# Fitting a minibinder to the helical face of a pentatricopeptide repeat protein

The chemical problem at this site was a mixed surface, with phenylalanines, leucines and isoleucines lying beside lysines, an arginine and a glutamate. A binder had to cover the greasy side chains without stranding charges away from water or a partner. The target was a pentatricopeptide repeat-containing protein from flowering plants (Mesangiospermae), possibly a single domain of it.

Target sequence: MISRLASANQFKAAEELVDRMKNEKCSFTEEIFLSMFRAYGRAHKPNDVLRVFNMMKEYKFEPTEKLYVSVFAILVNESQLKMAKKFFKYMKEMGIPRSTRIINILIKAFCMNEGTMDSALRVFRDA

Starting 64-residue minibinder: MTLVEQYKAKMEEVKANGVTEESRREAVTLLLMVMLEVIASGNATDDELEEIIDLMKLHKEVIN

Here is the predicted structure of the unmutated complex.
């Protein structure tokens, strides 16, 4: 449901739902925030991804490793590398474990942005 | 020279001479080799990952 939010009204409705869940002391789930991150990422709104991430902390929901990595991936995929570096340093400060997913995220994003999958395969074969 | 040093040298060359199809391809190849070297180590450190992010930022600024 939240993953199909494509307009400003749908994004606002999703955030209002999260506010209501907070006020009614409902449990937040990882999937709600992942869906919001994915929706904002598809809308090319990386600043809103960071805003929602900070909102999680205001509502005292402790972000999981998966949520940290998901935000990082979105920032990298949107070529927001300055923000991605800052967020990576924040992940280090928070003690989020180093993961092979980080390097895979970086490679995938680079190849997709450069249209270079064939070049990557050639480097593997020729090396 | 390390692969990182080679990539940085290529970026200085491109800054001086401008981007061509050949220099773009060479830059992409070098940065991919840096990343693959980190994967091949089996133990990427936080410092190595930060360096890769910095190189991707430099690539965007110089090549794109």
């Amino acid at each position: 449901m939240i993953s199909r939010l494509a307009s400003a009204n749908q994004f606002k409705a999703a955030e209002e739902l999260v506010d209501r869940m907070k006020n009614e002391k409902c449990s937040f789930t990882e999937e709600i925030f992942l869906s919001m991150f994915r929706a904002y990422g598809r809308a090319h709104k990386p600043n809103d991804v960071l805003r929602v991430f900070n909102m999680m902390k205001e509502y005292k929901f402790e972000p999981t490793e998966k949520l940290y990595v998901s935000v990082f991936a979105i920032l990298v995929n949107e070529s927001q590398l300055k923000m991605a570096k800052k967020f990576f340093k924040y992940m280090k400060e928070m003690g989020i474990p180093r993961s092979t997913r980080i390097i895979n995220i970086l490679i995938k994003a680079f190849c997709m942005n450069e249209g270079t999958m064939d070049s990557a395969l050639r480097v593997f074969r020729d090396a | 020279m390390t692969l990182v040093e080679q990539y940085k040298a290529k970026m200085e060359e491109v800054k001086a001479n401008g981007v061509t199809e050949e220099s773009r391809r060479e830059a992409v190849t070098l940065l991919l080799m840096v990343m693959l070297e980190v994967i091949a180590s089996g133990n990427a450190t936080d410092d190595e990952l930060e360096e890769i992010i910095d190189l991707m930022k430099l690539h965007k600024e110089v090549i794109n």

The structures were modeled and the binding effects estimated from them, with no experimental test of either. A script chose the mutations, which were all in the binder. Each mutant was made from the best design so far and compared with it.

## Helix 2 near the target's Phe110

The first mutant changed valine 28 to threonine, and it was a better predicted binder. Val28, in helix 2, had rested against the target's Phe110, Glu114 and Thr116, whereas threonine touched only Phe110. Elsewhere, the binder's Leu36 and Val38 reached the target's Ile107 and Ile103 respectively, while its His59 lost a hydrogen bond to Glu114. Threonine resembles valine in shape but carries a hydroxyl, which may have suited this partly polar edge. Thr28 was carried forward.

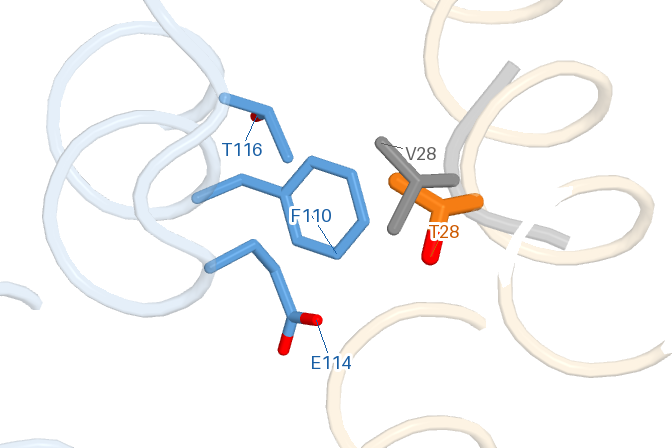
Valine 28 to threonine beside Phe110, Glu114 and Thr116, with the old side chain gray, the new one orange and target residues blue, as in all the close-ups. These views use one predicted model apiece and draw its polar contacts as dashes; some don't hold up in repeat predictions, and the text doesn't count them.

Changing leucine 31 to histidine and leucine 32 to tryptophan had a strongly negative predicted effect. Both leucines had lain against the target's Phe110, with Leu32 also meeting Ile107 and Ala120. The mutant could not be placed reliably on the target. A polar ring and a much larger ring may have fitted this nonpolar patch badly, but their effects could not be separated.

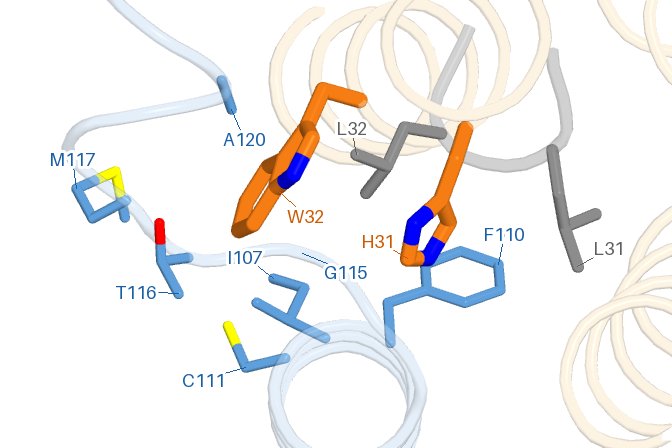
Leucine 31 to histidine and leucine 32 to tryptophan, near the target's Ile107, Phe110 and Ala120.

## Both helices, from Lys85 to Phe110 on the target

With aspartate 54 to glutamine, the design became a poorer predicted binder. Asp54, in helix 3, had formed a salt bridge with the target's Lys85. Neutral glutamine held no lasting contact, and the binder settled in a different pose. Since this was the only mutation, it suggested that the charge pair helped to position the helix.

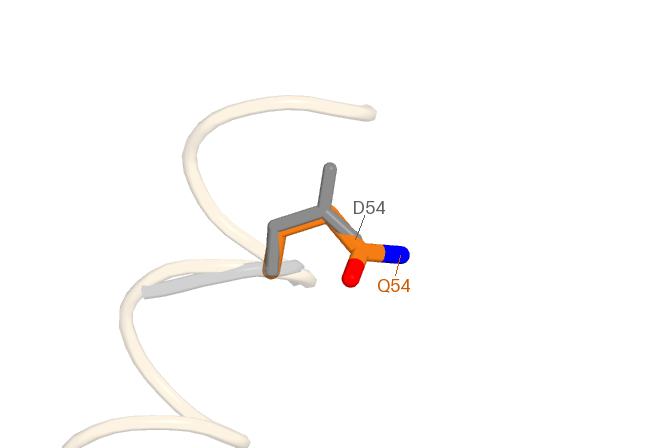
Aspartate 54 to glutamine, with the earlier binder overlaid on the mutant's pose and no target residue near enough to draw.

Leucine 32 to tryptophan, this time with isoleucine 53 to leucine, gave a much poorer predicted binder. Ile53 had sat among the target's Phe72, Lys85, Phe88 and Leu106, and Leu32 against Ile107, Phe110 and Ala120. No dependable pose emerged. Both Trp32 mutants had fared alike, which hinted at crowding by its ring, although the altered branching at position 53 could also have mattered.

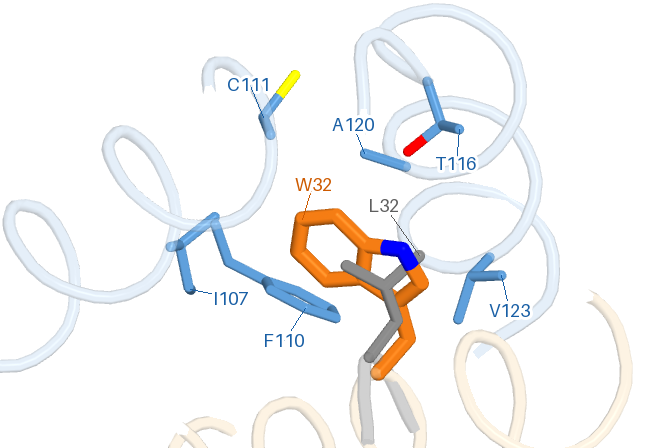
Leucine 32 to tryptophan among the target's Ile107, Phe110, Ala120 and Val123.

The next mutant combined methionine 35 to alanine, valine 38 to phenylalanine, aspartate 54 to phenylalanine and methionine 56 to phenylalanine. The predicted effect was strongly negative, and the binder's placement was uncertain. Met35 had covered the target's Ile103, Ile107 and Phe110, Val38 had touched Ile103, and Met56 had spanned Leu81, Leu106 and Phe110. Trimming one methionine, adding rigid rings and removing the charge opposite Lys85 could each have contributed.

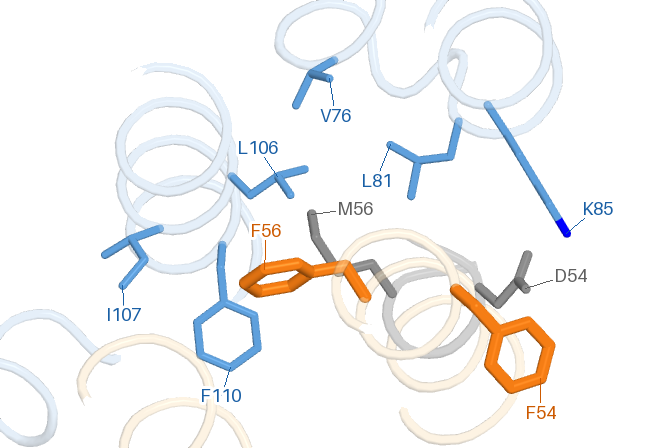
Aspartate 54 to phenylalanine and methionine 56 to phenylalanine, near the target's Leu81, Lys85, Leu106 and Phe110.

## The early turns of helices 2 and 3

Glutamate 21 to proline left predicted binding essentially unchanged. Neither side chain made a persistent contact with the target. The position lay near the start of helix 2, where proline's missing backbone NH is often tolerated. The mutation was not kept.

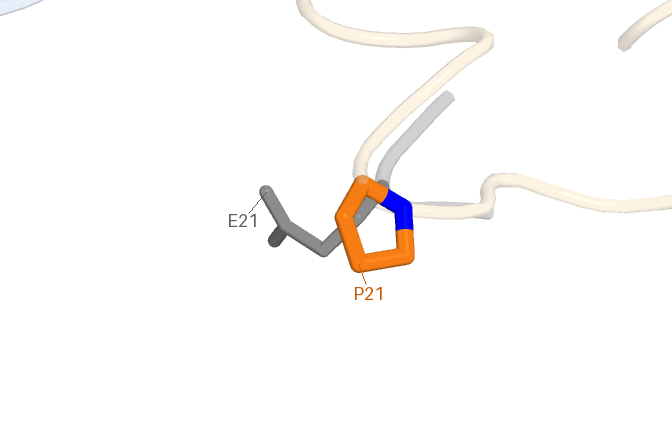
Glutamate 21 to proline, with no target residue close enough to show.

Pairing leucine 31 to arginine with aspartate 46 to valine produced a far poorer predicted binder. Leu31 had leaned on the target's Phe110, while Asp46, early in helix 3, had touched Lys92 and formed a salt bridge with Arg98. The modeling found no trustworthy arrangement for this mutant. Adding charge at a greasy spot and removing it from a basic one were both plausible causes.

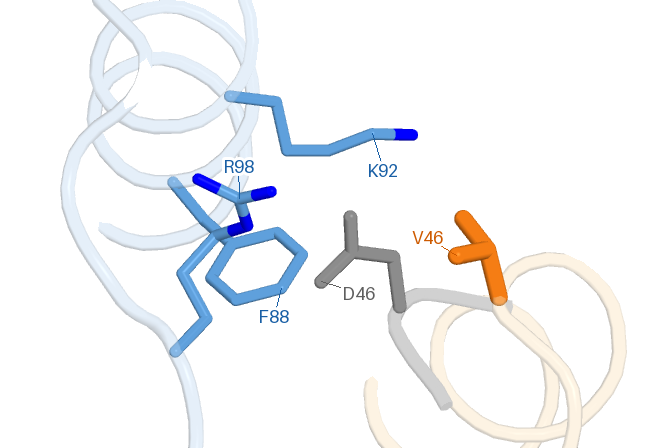
Aspartate 46 to valine, overlaid on the earlier design's pose beside the target's Phe88, Lys92 and Arg98.

For leucine 31 to tryptophan, isoleucine 39 to valine, aspartate 46 to methionine and aspartate 54 to tryptophan together, the predicted effect was strongly negative. The binder again lacked a well-defined position. Its acidic partners for the target's Arg98 and Lys85 were gone, the side chain by Phe110 was bulkier, and the one that had met Ile103 and Ile107 was shorter. Extra hydrophobic bulk apparently did not compensate, though no single mutation could be blamed.

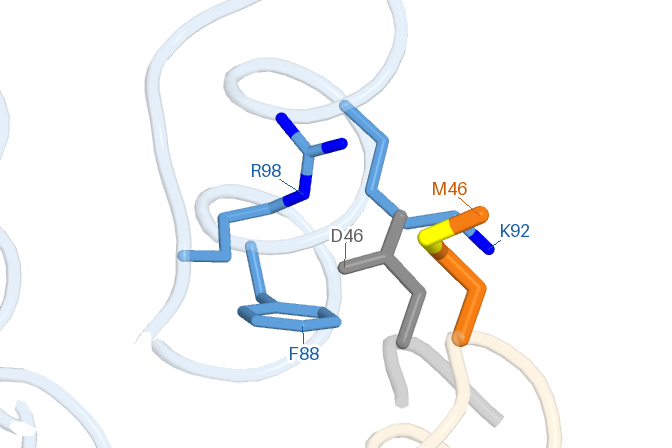
Aspartate 46 to methionine, superposed on the earlier design's pose near the target's Phe88, Lys92 and Arg98.

## The middle of the two-helix face

Methionine 35 to leucine, made alone, yielded a much poorer predicted binder. Leucine still met the target's Ile107 and Phe110 but no longer reached Ile103. The binder's Leu32 also lost touch with Phe110, while its Arg25 picked up Val123. Both residues are hydrophobic, so shape was the likelier explanation: methionine's long, flexible, unbranched chain seemed to follow this surface in a way leucine could not.

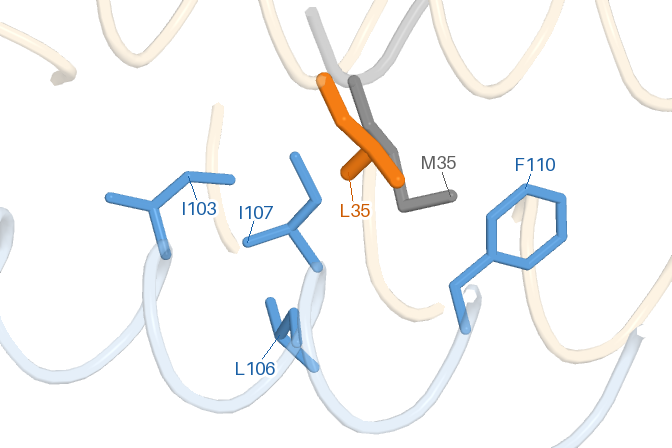
Methionine 35 to leucine against the target's Ile103, Leu106, Ile107 and Phe110.

Another mutant carried leucine 31 to valine, isoleucine 52 to lysine, methionine 56 to tyrosine and lysine 57 to glutamate. It was a far poorer predicted binder, with no reliable pose. The original residues had covered the target's Phe110 (Leu31 and Met56), Leu106 (Ile52 and Met56) and Leu81 (Met56 and Lys57). A charge by Leu106 or a stiff ring in place of methionine might have disturbed that packing, but neither was tested alone.

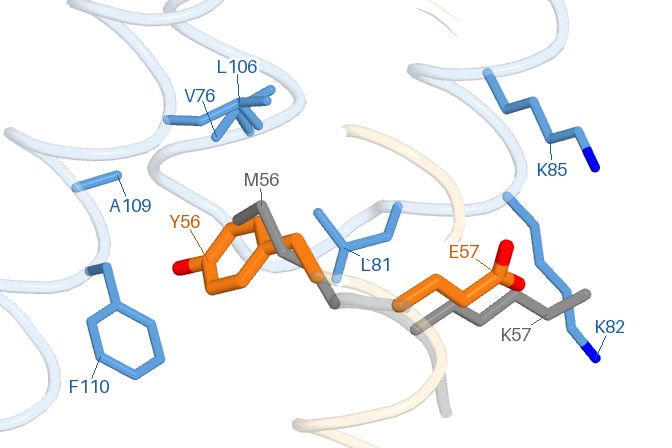
Methionine 56 to tyrosine and lysine 57 to glutamate, near the target's Leu81, Lys82, Lys85, Leu106 and Phe110.

The predicted effect was negative for the combination of leucine 31 to methionine, leucine 49 to glutamine, glutamate 50 to isoleucine and methionine 56 to glutamine. Leu49 had nestled among the target's Phe88, Arg98, Ile102 and Ile103, Glu50 had paired with Lys92, and Leu31 and Met56 had shared Phe110. The binder now moved to the target's N-terminal region. Met31 met Leu17 there, Gln49 brushed Met1 and Ile2, Gln56 grazed Ala13, and Ile50 found no stable partner. Losing nonpolar side chains along with a salt bridge probably made the original site less attractive.

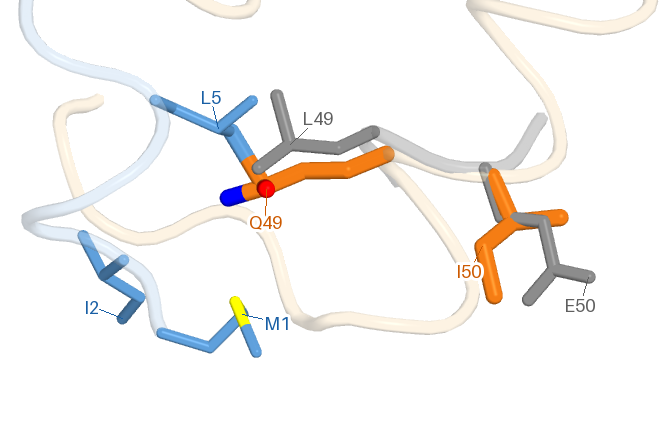
Leucine 49 to glutamine and glutamate 50 to isoleucine near the target's Met1, Ile2 and Leu5, with the earlier binder overlaid on the mutant's pose.

## The far end of helix 2 and the length of helix 3

Isoleucine 39 to serine together with asparagine 64 to glutamine had a positive predicted effect. Ser39 kept isoleucine's contact with the target's Ile103 but gave up Ile107, and Gln64, at the binder's C-terminus, preserved the hydrogen bond to Glu114. The binder's Leu36 and Ile52 also lost contact with Ile107 and Leu106 respectively. These contacts did not explain the gain. Both mutations joined Thr28 in the best design so far.

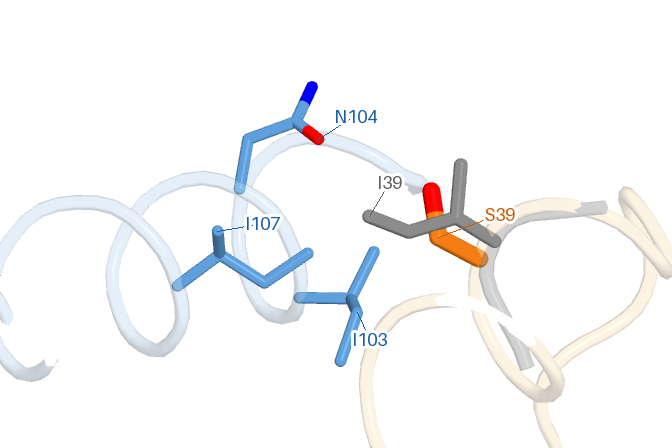
Isoleucine 39 to serine beside the target's Ile103, Asn104 and Ile107.

Serine 39 to arginine, lysine 57 to isoleucine, lysine 60 to glutamine and glutamine 64 to asparagine then gave a better predicted binder. Arg39 lay along the target's Ile103 and Ile107 and hydrogen-bonded to Asn104, using both its hydrocarbon stem and its polar tip. Ile57 extended lysine's contact with Leu81 to Lys82 and Lys85. Gln60 rested on Leu81, giving up lysine's hydrogen bond to the Ser79 backbone, and the restored Asn64 still bonded to Glu114.

The binder's Glu61 also gained a salt bridge to Lys82, and its Glu50 reached Lys85. Removing positive charges near the target's lysines may have eased repulsion, but the credit belonged to the whole set, which was carried forward.

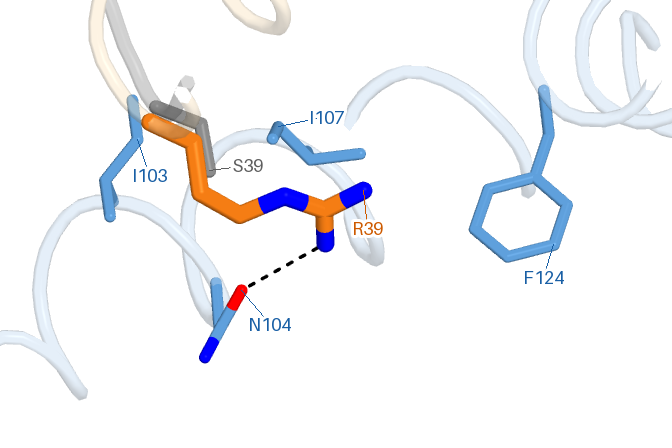
Serine 39 to arginine with the target's Ile103, Asn104, Ile107 and Phe124.

Alanine 44 to valine, glutamate 50 to aspartate, histidine 59 to phenylalanine and glutamate 61 to serine had a roughly neutral predicted effect. Val44, in the loop between the helices, only skimmed the target's Ile103, and Phe59 met Phe110 and Glu114 as histidine had. The shorter Asp50 retained Phe88 and the Lys92 salt bridge but lost Lys85 and Lys89. Ser61 gave up the Lys82 bridge, and the binder's Asp54 packed less against Lys85. These losses were either minor or offset, and the mutant was not kept.

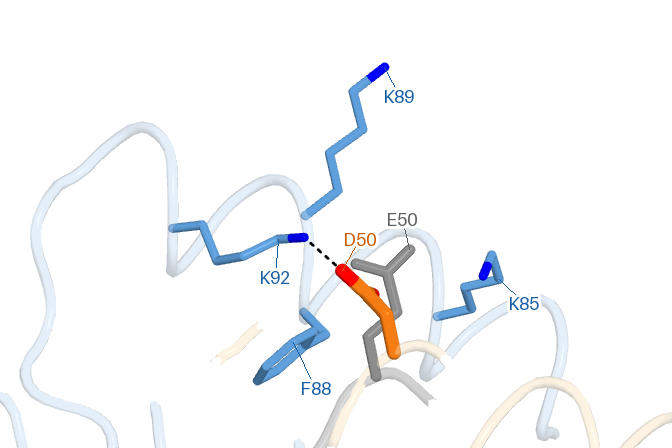
Glutamate 50 to aspartate among the target's Lys85, Phe88, Lys89 and Lys92.

## Helix 2 from position 35 to 38

Changing methionine 35 to phenylalanine and valine 38 to tyrosine made a poorer predicted binder. Phe35 kept the target's Ile107 and Phe110 but lost Leu106, which methionine had reached in this design. Tyr38 did not sustain even valine's light touch on Ile103. The result agreed with a preference for a flexible chain at position 35, although tyrosine may have shared the cost.

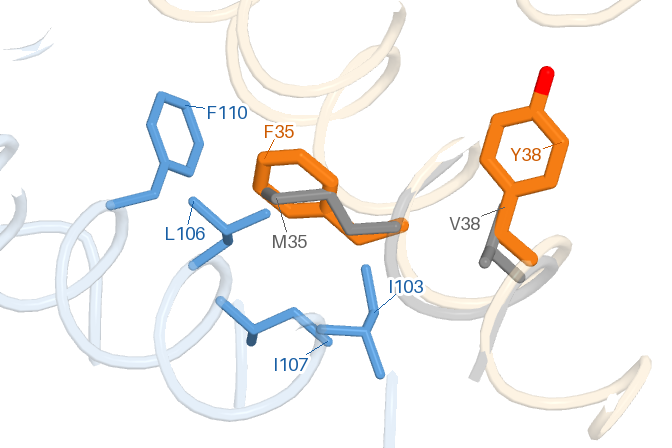
Methionine 35 to phenylalanine and valine 38 to tyrosine, near the target's Ile103, Leu106, Ile107 and Phe110.

Leucine 36 to isoleucine made no appreciable difference to predicted binding. Both isomers rested on the target's Val123, suggesting that the exact branching mattered little here. Leucine stayed.

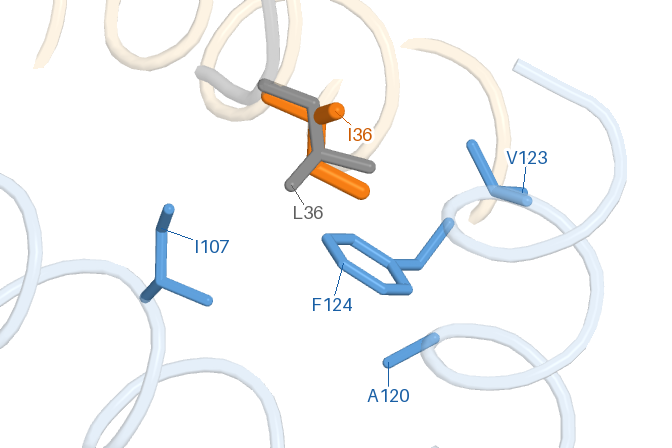
Leucine 36 to isoleucine near the target's Ile107, Ala120, Val123 and Phe124.

## The interface as a whole

The best design overall differed from the start by valine 28 to threonine, isoleucine 39 to arginine, lysine 57 to isoleucine and lysine 60 to glutamine. It was a far better predicted binder than the starting design, with a confidently modeled interface.

Final sequence: MTLVEQYKAKMEEVKANGVTEESRREATTLLLMVMLEVRASGNATDDELEEIIDLMILHQEVIN

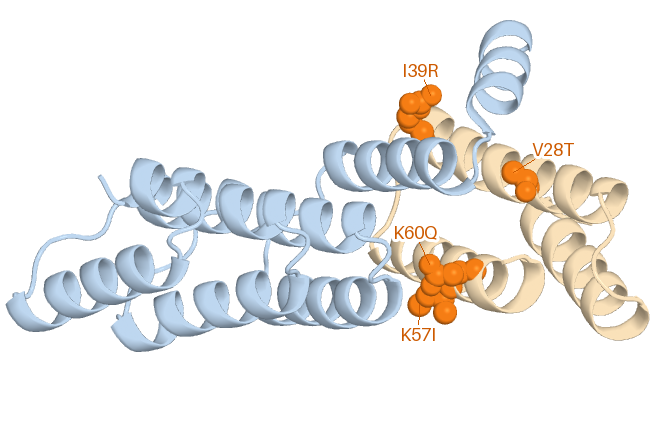
The final complex, with the target pale blue, the binder pale orange and side chains that differ from the start as orange spheres.

The predictions favored a nonpolar center of closely fitting aliphatic side chains. The clearest case was the binder's flexible Met35, over the target's Leu106, Ile107 and Phe110. Leu31 and Met56 also covered Phe110, Leu32 and Leu36 met Val123, and Leu49 and Ile53 lay against Phe88. Apart from Leu36, these supporting positions were changed only in combinations, so their individual requirements were less certain.

Around that center, the predictions favored acids facing the target's basic residues, most clearly Asp54 at Lys85, along with Asp46 near Arg98 and an acid at position 50 for Lys92. They also favored threonine at 28 and, as a group, a long polar-tipped residue at 39 with uncharged residues at 57 and 60. An amide at 64 maintained the hydrogen bond to Glu114. The changes to avoid, on this modeled evidence, were replacing Met35, neutralizing Asp54, and combinations that put bulky rings or polar groups into the nonpolar center.